Substitutions in a nanobody against a viral pyrophosphohydrolase

The target, Elemovirus phosphoribosyl-ATP pyrophosphohydrolase or one domain of it: MEINKAIEMVSQFMIACDQEVKVRPSNVEDKTASLRYNLMSEENREYFVACLQDNKVEILDALIDMAYVLFGTVAAHGMTEEFIKGFTLVHENNMTKVQDDGKVLKNPDGKILKPIGYTSVNLNALL

The starting nanobody: QVQLVETGGGLVQAGGSLRLSCVASGGTSNILAIGWFRQAPGKERDFVAGIVFEGDSLYYQDSVKGRFTISRDNAKNTVYLQMNSLKPEDTAVYYCKALAKLSPRSPLIRAVWGRGTLVTVSS

Modelled complex:
Amino acid sequence: MEINKAIEMVSQFMIACDQEVKVRPSNVEDKTASLRYNLMSEENREYFVACLQDNKVEILDALIDMAYVLFGTVAAHGMTEEFIKGFTLVHENNMTKVQDDGKVLKNPDGKILKPIGYTSVNLNALL
Amino acid sequence: QVQLVETGGGLVQAGGSLRLSCVASGGTSNILAIGWFRQAPGKERDFVAGIVFEGDSLYYQDSVKGRFTISRDNAKNTVYLQMNSLKPEDTAVYYCKALAKLSPRSPLIRAVWGRGTLVTVSS
């Protein structure tokens, strides 16, 4: 399944629920921003609880729900095309952190470090 | 490193009560949640009850709702499992599990297990 089709499925459900869906990159009403924040927070918490419980079915359910809510938030902001293009750019940029030996540099806490010459993705160019 | 020790197991008659303790040490401020699991002989280890420290949200397996109560005492770094109305099918080794950050600023979380305490419920 293509990501754009998944976001379209979520948008159809959101429209049926009378939820805000934009057609171009936009800020949203405070009510919408609050809803999307609360939905994402709830699914993130449910994933954590599923991991506490070692419950594979609940883990899968939480992961699906997280993706569904994330795609709905992309649709709410009207950013479907920008999200898809941006994902590829971010992935390609993340791969520049991979050294010639196929490994990434990490600090003692396991955080991935930026190599010399690393540059961030300019997402503003997509908008 | 976070370490967990379970205590309070033992032999009890059906209908009786026991209180299990999960005592945490070593970086206890990094702990985000603690859960109790149990494993009967020949069975998989199953979730029993848990607490997520942010908001003190409690979770119970359906078979123990109304009989078991999870609670914590932050001053003692201890999570309790109060088990009432015990049945022979509650017989198992009980384990506590923590989800904890590797360090106060780390984005990484890991599971830490205790070694278990045996609960035997006789008919």

The target site has a helical face (Arg45, Phe48, Val49, Cys51, Leu52, Gln53), the adjoining loop residue Asp54, and a separate loop from Pro108 to Lys111. All three binder CDRs meet the helical face, and binder framework residues Phe37 and Phe47 rest against target Gln53. Numbering is sequential along each chain, not by an antibody scheme, and substitutions are always in the binder. Every structure and binding change here is computed, not measured.

Variant 1. Gly35Gln/Ile109Thr alters a CDR1 glycine that grazes target Leu52 and a CDR3 isoleucine that grazes target Phe48. Under this pair, predicted binding is worse than for the starting design, which remains the best so far. No reliable pose emerges. Both substitutions put polar groups beside hydrophobic side chains, so either could be responsible.

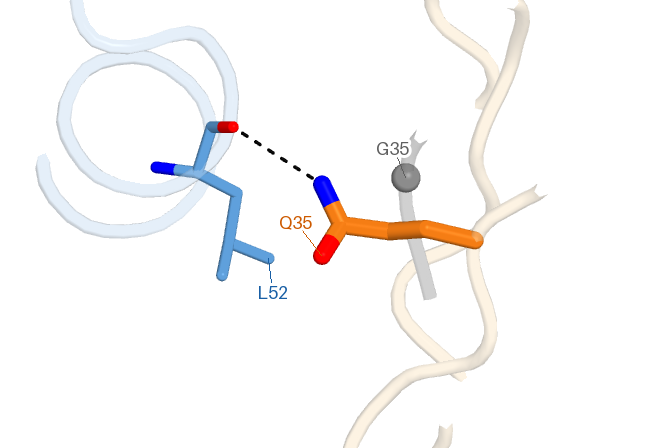
Gly35Gln beside target Leu52, with the old side chain gray, the new one orange and target residues blue. Here and below, any dashes link polar atoms that lie close in one sampled model; only those that persist from model to model count as bonds in the text.

Variant 2. Ser57Gly/Tyr59Ser changes CDR2, where the serine hydrogen-bonds to target Arg45 and the tyrosine lies against target Val49. What it does to predicted binding is weaken it, and it is dropped. The binder's placement becomes uncertain, plausibly because a hydroxyl and an aromatic ring leave the interface together.

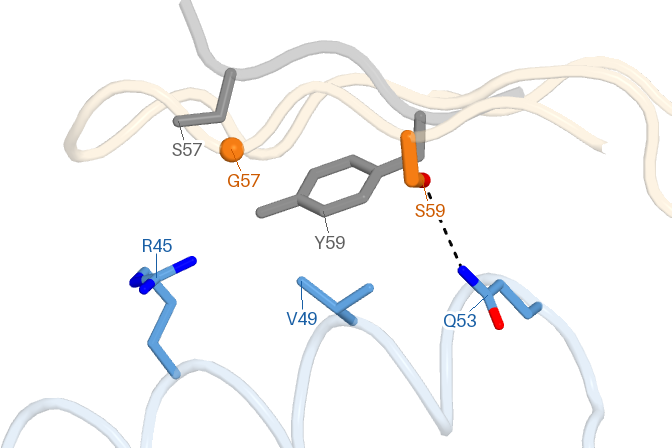
Tyr59Ser and Ser57Gly with target Arg45, Val49 and Gln53.

Variant 3. Gly50Tyr replaces a CDR2 glycine in light contact with target Leu52. Carrying it, the nanobody is expected to be a weaker binder than the best design so far, so glycine stays. The complex cannot be modelled with confidence; there may be no room here for a ring.

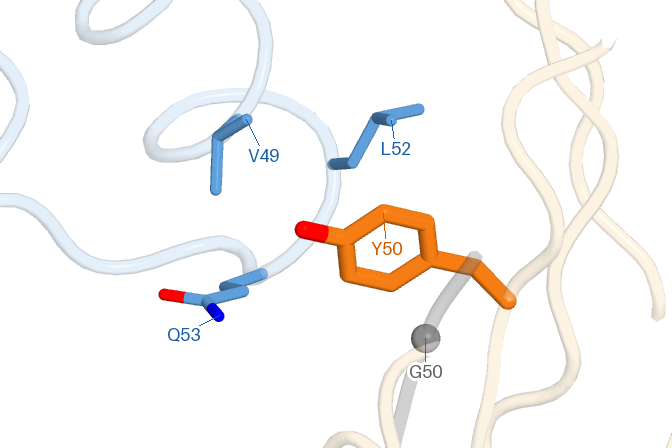
Gly50Tyr with target Val49, Leu52 and Gln53.

Variant 4. Ile51Thr/Leu102Val changes a CDR2 residue that brushes target Leu52 and a CDR3 residue that brushes target Asp109. The prediction for this pair is a setback, and neither is kept. No dependable pose results, which the loss of such faint contacts does not explain.

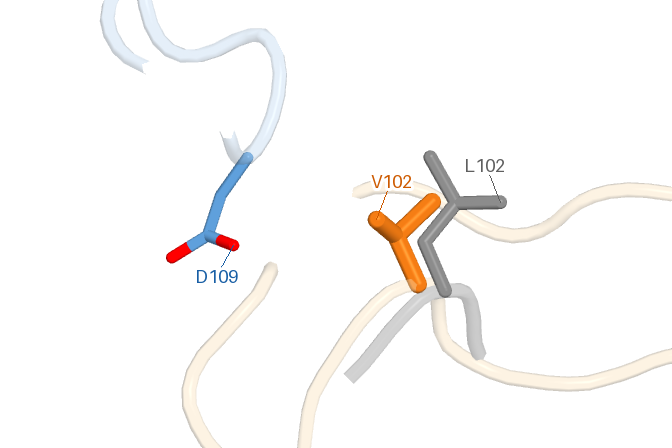
Leu102Val near target Asp109.

Variant 5. Ile109Trp replaces the CDR3 isoleucine that only just reaches target Phe48. According to the prediction, it makes the binder better at holding the target, giving a new best design so far. The tryptophan packs against target Phe48 and Cys51, while binder Leu108 loses its contact with target Gly110. The broad indole ring probably covers hydrophobic surface that isoleucine leaves open.

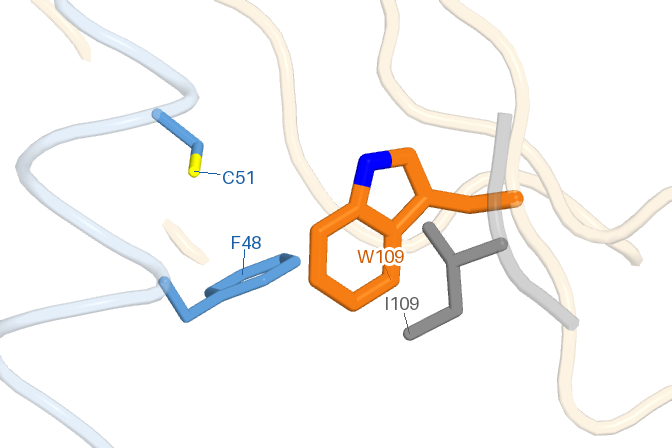
Ile109Trp with target Phe48 and Cys51.

Variant 6. Gly55Trp/Pro107Ile alters a CDR2 glycine with no stable target contact and a CDR3 proline that skims target Asp109. Under this pair, modelled binding improves, and both are carried forward. Binder Trp55 lies against target Arg45 and Phe48, binder Ile107 has no steady partner, and binder Ser57 loses its hydrogen bond to that arginine. An indole suits both arginine and aromatic neighbours, making tryptophan the likelier contributor, though the pair is not separated.

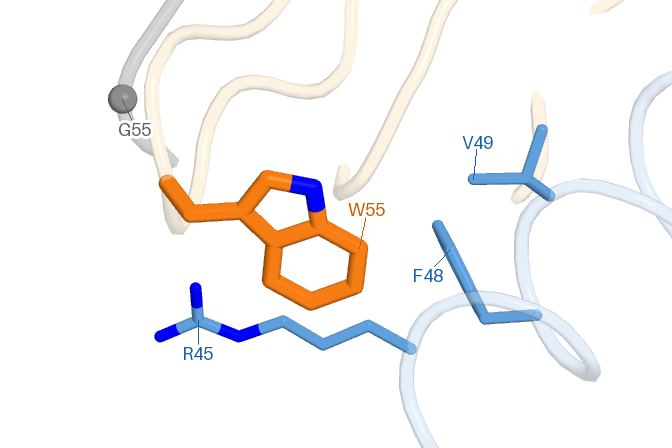
Gly55Trp with target Arg45, Phe48 and Val49.

Variant 7. Leu32His/Lys97Glu changes a CDR1 leucine resting on target Phe48 and a CDR3 lysine that hydrogen-bonds to the backbone of target Cys51 and Leu52 and forms a salt bridge with target Asp54. What it does to computed binding is weaken it greatly, so it is discarded. No trustworthy pose remains. Glutamate cannot donate those hydrogen bonds and should repel the aspartate, although the more polar histidine may also cost something.

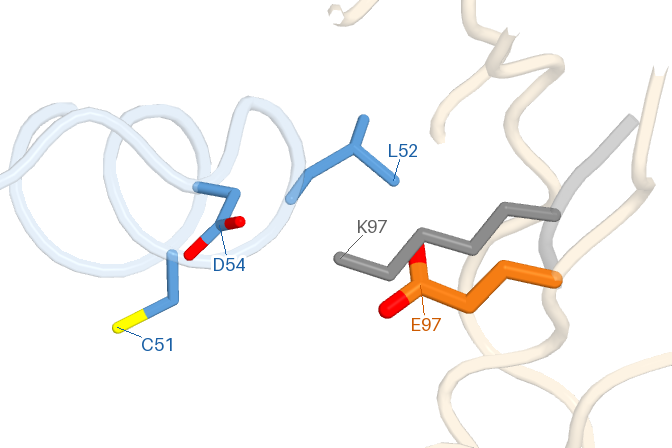
Lys97Glu with target Cys51, Leu52 and Asp54.

Variant 8. Gly50Tyr/Tyr59His alters the CDR2 glycine next to target Leu52 and the tyrosine covering target Val49. Carrying both, the nanobody is predicted to bind far more weakly than the best design so far, and neither is retained. Its position on the target is unresolved. Crowding at binder position 50 would fit variant 3, and histidine may be a poorer cover for valine.

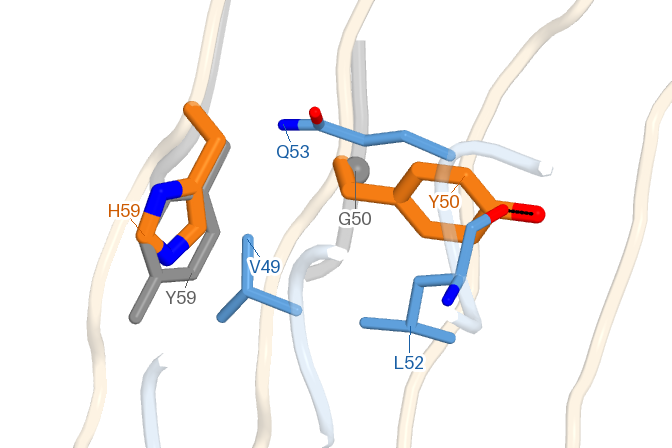
Gly50Tyr and Tyr59His with target Val49, Leu52 and Gln53.

Variant 9. Ser103Arg/Arg105Asn/Leu108Val reworks CDR3, where the serine has no lasting target contact and the arginine and leucine graze target Asp109. The prediction for this trio is an improvement, and it becomes the best design so far. Binder Arg103 forms a salt bridge with target Asp109, binder Val108 packs against it, and binder Asn105 makes no steady contact. Binder Ser106 and the backbone of binder Ile107 now hydrogen-bond to the same aspartate, with the isoleucine also packing on it. The loop seems to settle around the carboxylate, but no single substitution can be credited.

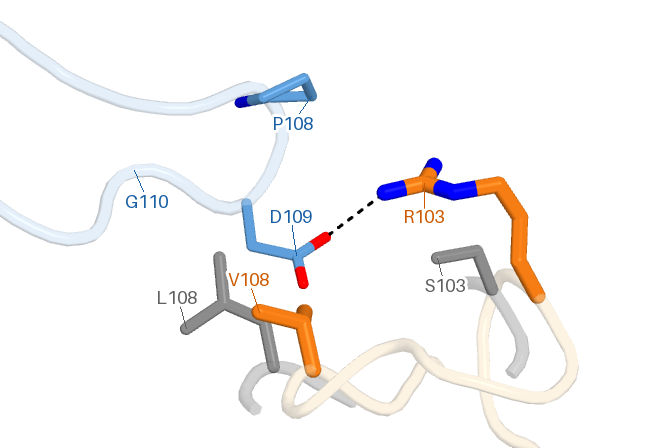
Leu108Val and Ser103Arg with target Pro108, Asp109 and Gly110.

Variant 10. Ser106His replaces the CDR3 serine hydrogen-bonded to target Asp109. According to the prediction, it makes the binder worse at holding the target, so serine stays. Histidine leans on the aspartate without that bond, and binder Ile107 and Val108 lose their contacts with it. The larger side chain probably pushes the loop out of position.

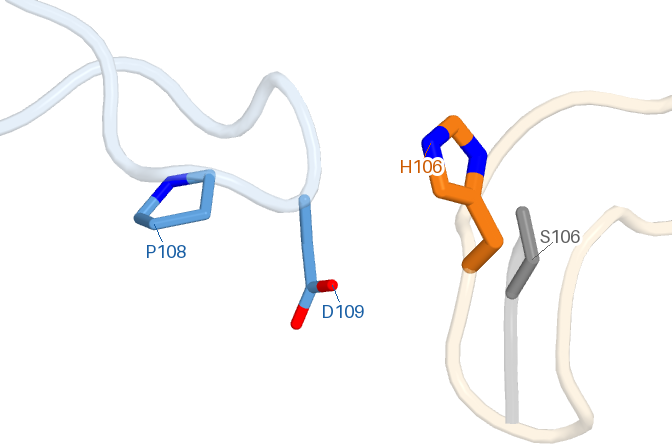
Ser106His with target Pro108 and Asp109.

Variant 11. Trp55Leu/Tyr59Asp/Leu102Tyr changes the tryptophan on target Arg45 and Phe48, the tyrosine on target Val49, and the leucine at the edge of target Asp109. Under these substitutions, predicted binding is worse, and all are dropped. Binder Leu55 reaches only the arginine, binder Asp59 just brushes target Val49 and Gln53, and binder Tyr102 finds no stable partner. Losing aromatic cover over the helical face is a plausible cause.

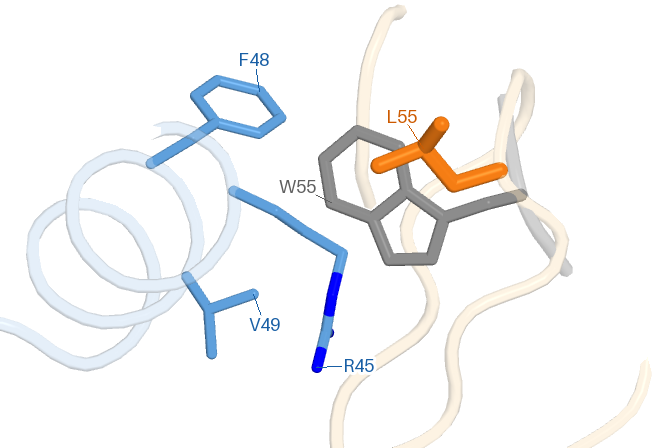
Trp55Leu with target Arg45, Phe48 and Val49.

Variant 12. Gly35Ala/Leu102Pro alters the CDR1 glycine grazing target Leu52 and the CDR3 leucine grazing target Asp109. What it does to modelled binding is strengthen it, and both join the best design so far. Binder Ala35 packs against target Leu52, while binder Pro102 has no steady target contact. The methyl group may fill a small gap, and proline may stiffen the loop; their shares are unknown.

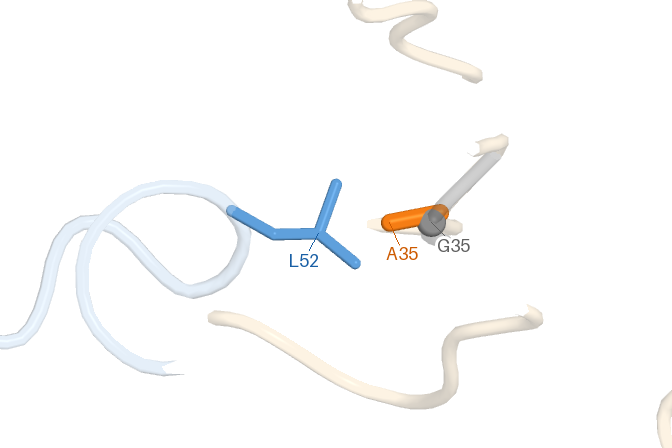
Gly35Ala beside target Leu52.

Variant 13. Ile107Ser replaces a CDR3 residue that packs on target Asp109 and Lys111 and hydrogen-bonds to the aspartate through its backbone. Carrying it, the nanobody is expected to bind more weakly than the best design so far, so isoleucine stays. Serine keeps the backbone bond and adds one from its side chain, but loses the packing. An extra hydrogen bond, which must compete with water, apparently does not repay that loss.

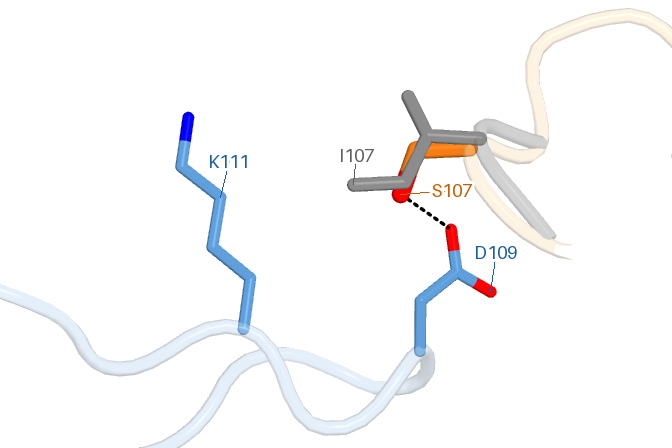
Ile107Ser with target Asp109 and Lys111.

Variant 14. Ala33Ile changes a CDR1 alanine nestled against target Phe48 and Leu52. The prediction for it is a large setback, and alanine is retained. No credible pose is found. Isoleucine matches the hydrophobic surroundings, so its branched bulk is the likely problem.

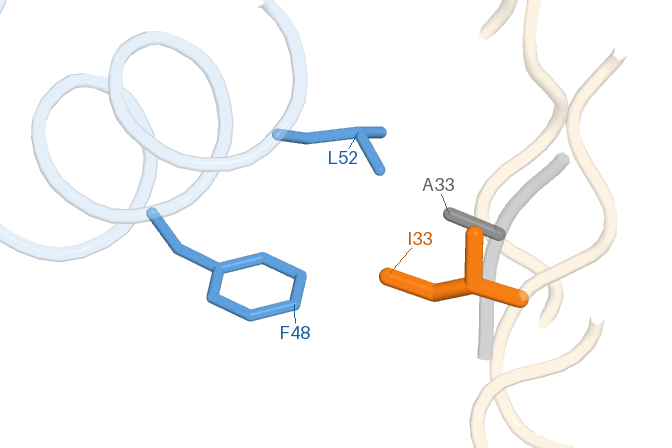
Ala33Ile with target Phe48 and Leu52.

Variant 15. Val52Ile/Val108Leu enlarges a CDR2 valine on target Phe48 and returns the CDR3 valine on target Asp109 to leucine. According to the prediction, the pair makes the binder worse at holding the target, and both valines stay. Binder Ile52 reaches target Val49 as well as Phe48, and binder Leu108 still meets the aspartate, but binder Ile107 loses contact with target Lys111. The added bulk may shift the loops, with either substitution the cause.

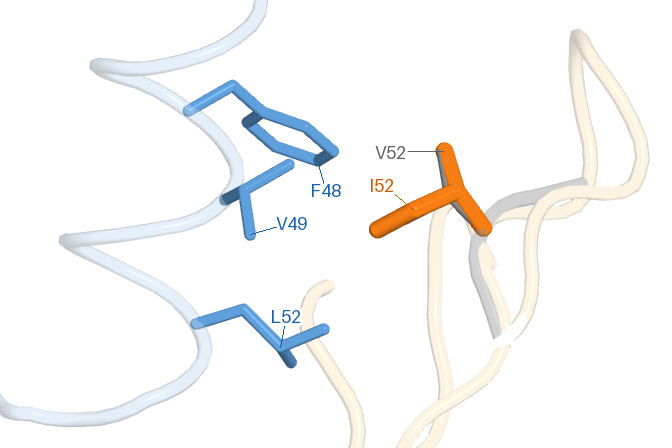
Val52Ile with target Phe48, Val49 and Leu52.

Variant 16. Ala35Pro replaces the CDR1 alanine packed against target Leu52. Under this substitution, computed binding is much worse, and it is not kept. Proline only skims the leucine. Binder Leu32 also comes off target Phe48, binder Ala33 comes off target Leu52, and binder Lys97 loses its bond to the target Cys51 backbone. Proline's constrained backbone and missing amide hydrogen probably distort the strand that supports this surface.

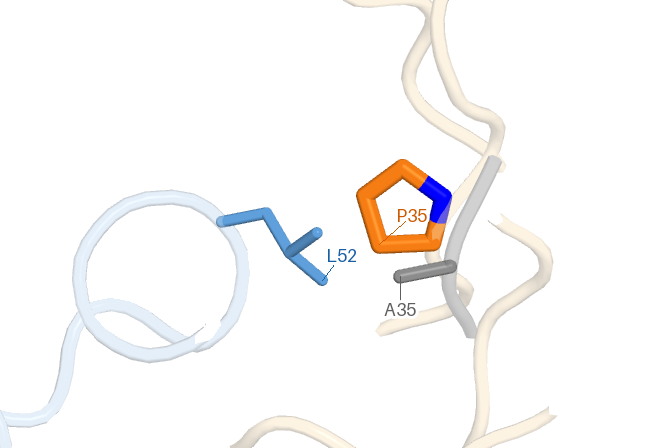
Ala35Pro beside target Leu52.

Variant 17. Ala35Asp/Val52Ser changes that same alanine and the CDR2 valine touching target Phe48. What it does to predicted binding is weaken it sharply, so it is set aside. The binder has no well-defined placement. Burying a charge beside target Leu52 is likely to be costly, as is trading valine for a small polar residue next to a phenyl ring.

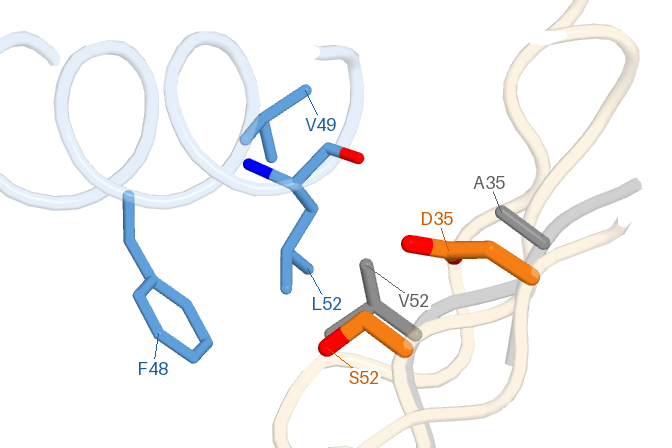
Val52Ser and Ala35Asp with target Phe48, Val49 and Leu52.

The best design overall is variant 12, which carries Gly35Ala/Gly55Trp/Leu102Pro/Ser103Arg/Arg105Asn/Pro107Ile/Leu108Val/Ile109Trp. It has a confidently modelled interface and is predicted to bind far better than the start.

Its sequence: QVQLVETGGGLVQAGGSLRLSCVASGGTSNILAIAWFRQAPGKERDFVAGIVFEWDSLYYQDSVKGRFTISRDNAKNTVYLQMNSLKPEDTAVYYCKALAKPRPNSIVWRAVWGRGTLVTVSS

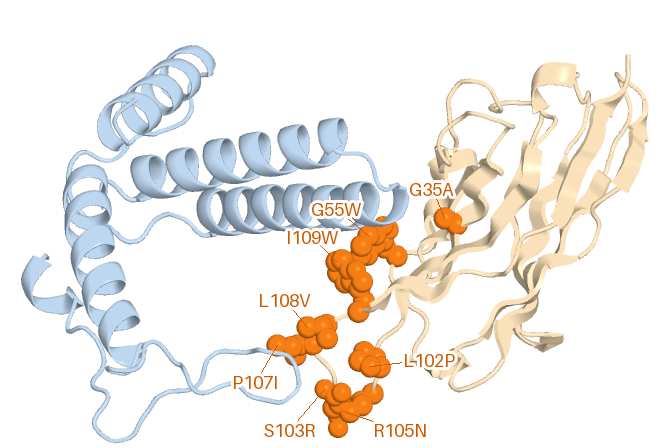
The whole final complex, with the target pale blue, the binder pale orange and side chains that differ from the start as orange spheres.

The predictions favor a close hydrophobic fit over target Phe48 and Leu52. That means small side chains at binder positions 33, 35 and 50, aliphatic ones at 32, 52 and 99, and tryptophans at 55 and 109, which extend the cover to target Arg45 and Cys51. Binder Tyr59 covers target Val49, while binder Phe37 and Phe47, never varied, lie against target Gln53.

They also favor positive charge facing the target's aspartates: binder Lys97 for target Asp54 and the nearby backbone, and binder Arg103 for target Asp109. Around the latter, the preferred binder loop has a small hydrogen-bond donor at 106, a hydrophobic side chain at 107 that reaches target Lys111, and valine at 108.

The clearest things to avoid in the binder, each tested alone, are bulk at 33, 50 or 106, proline at 35, and serine at 107. Combined substitutions also argue, less directly, against polar or charged groups on the hydrophobic patch, removing the rings at 55 and 59, and reversing the charge at 97.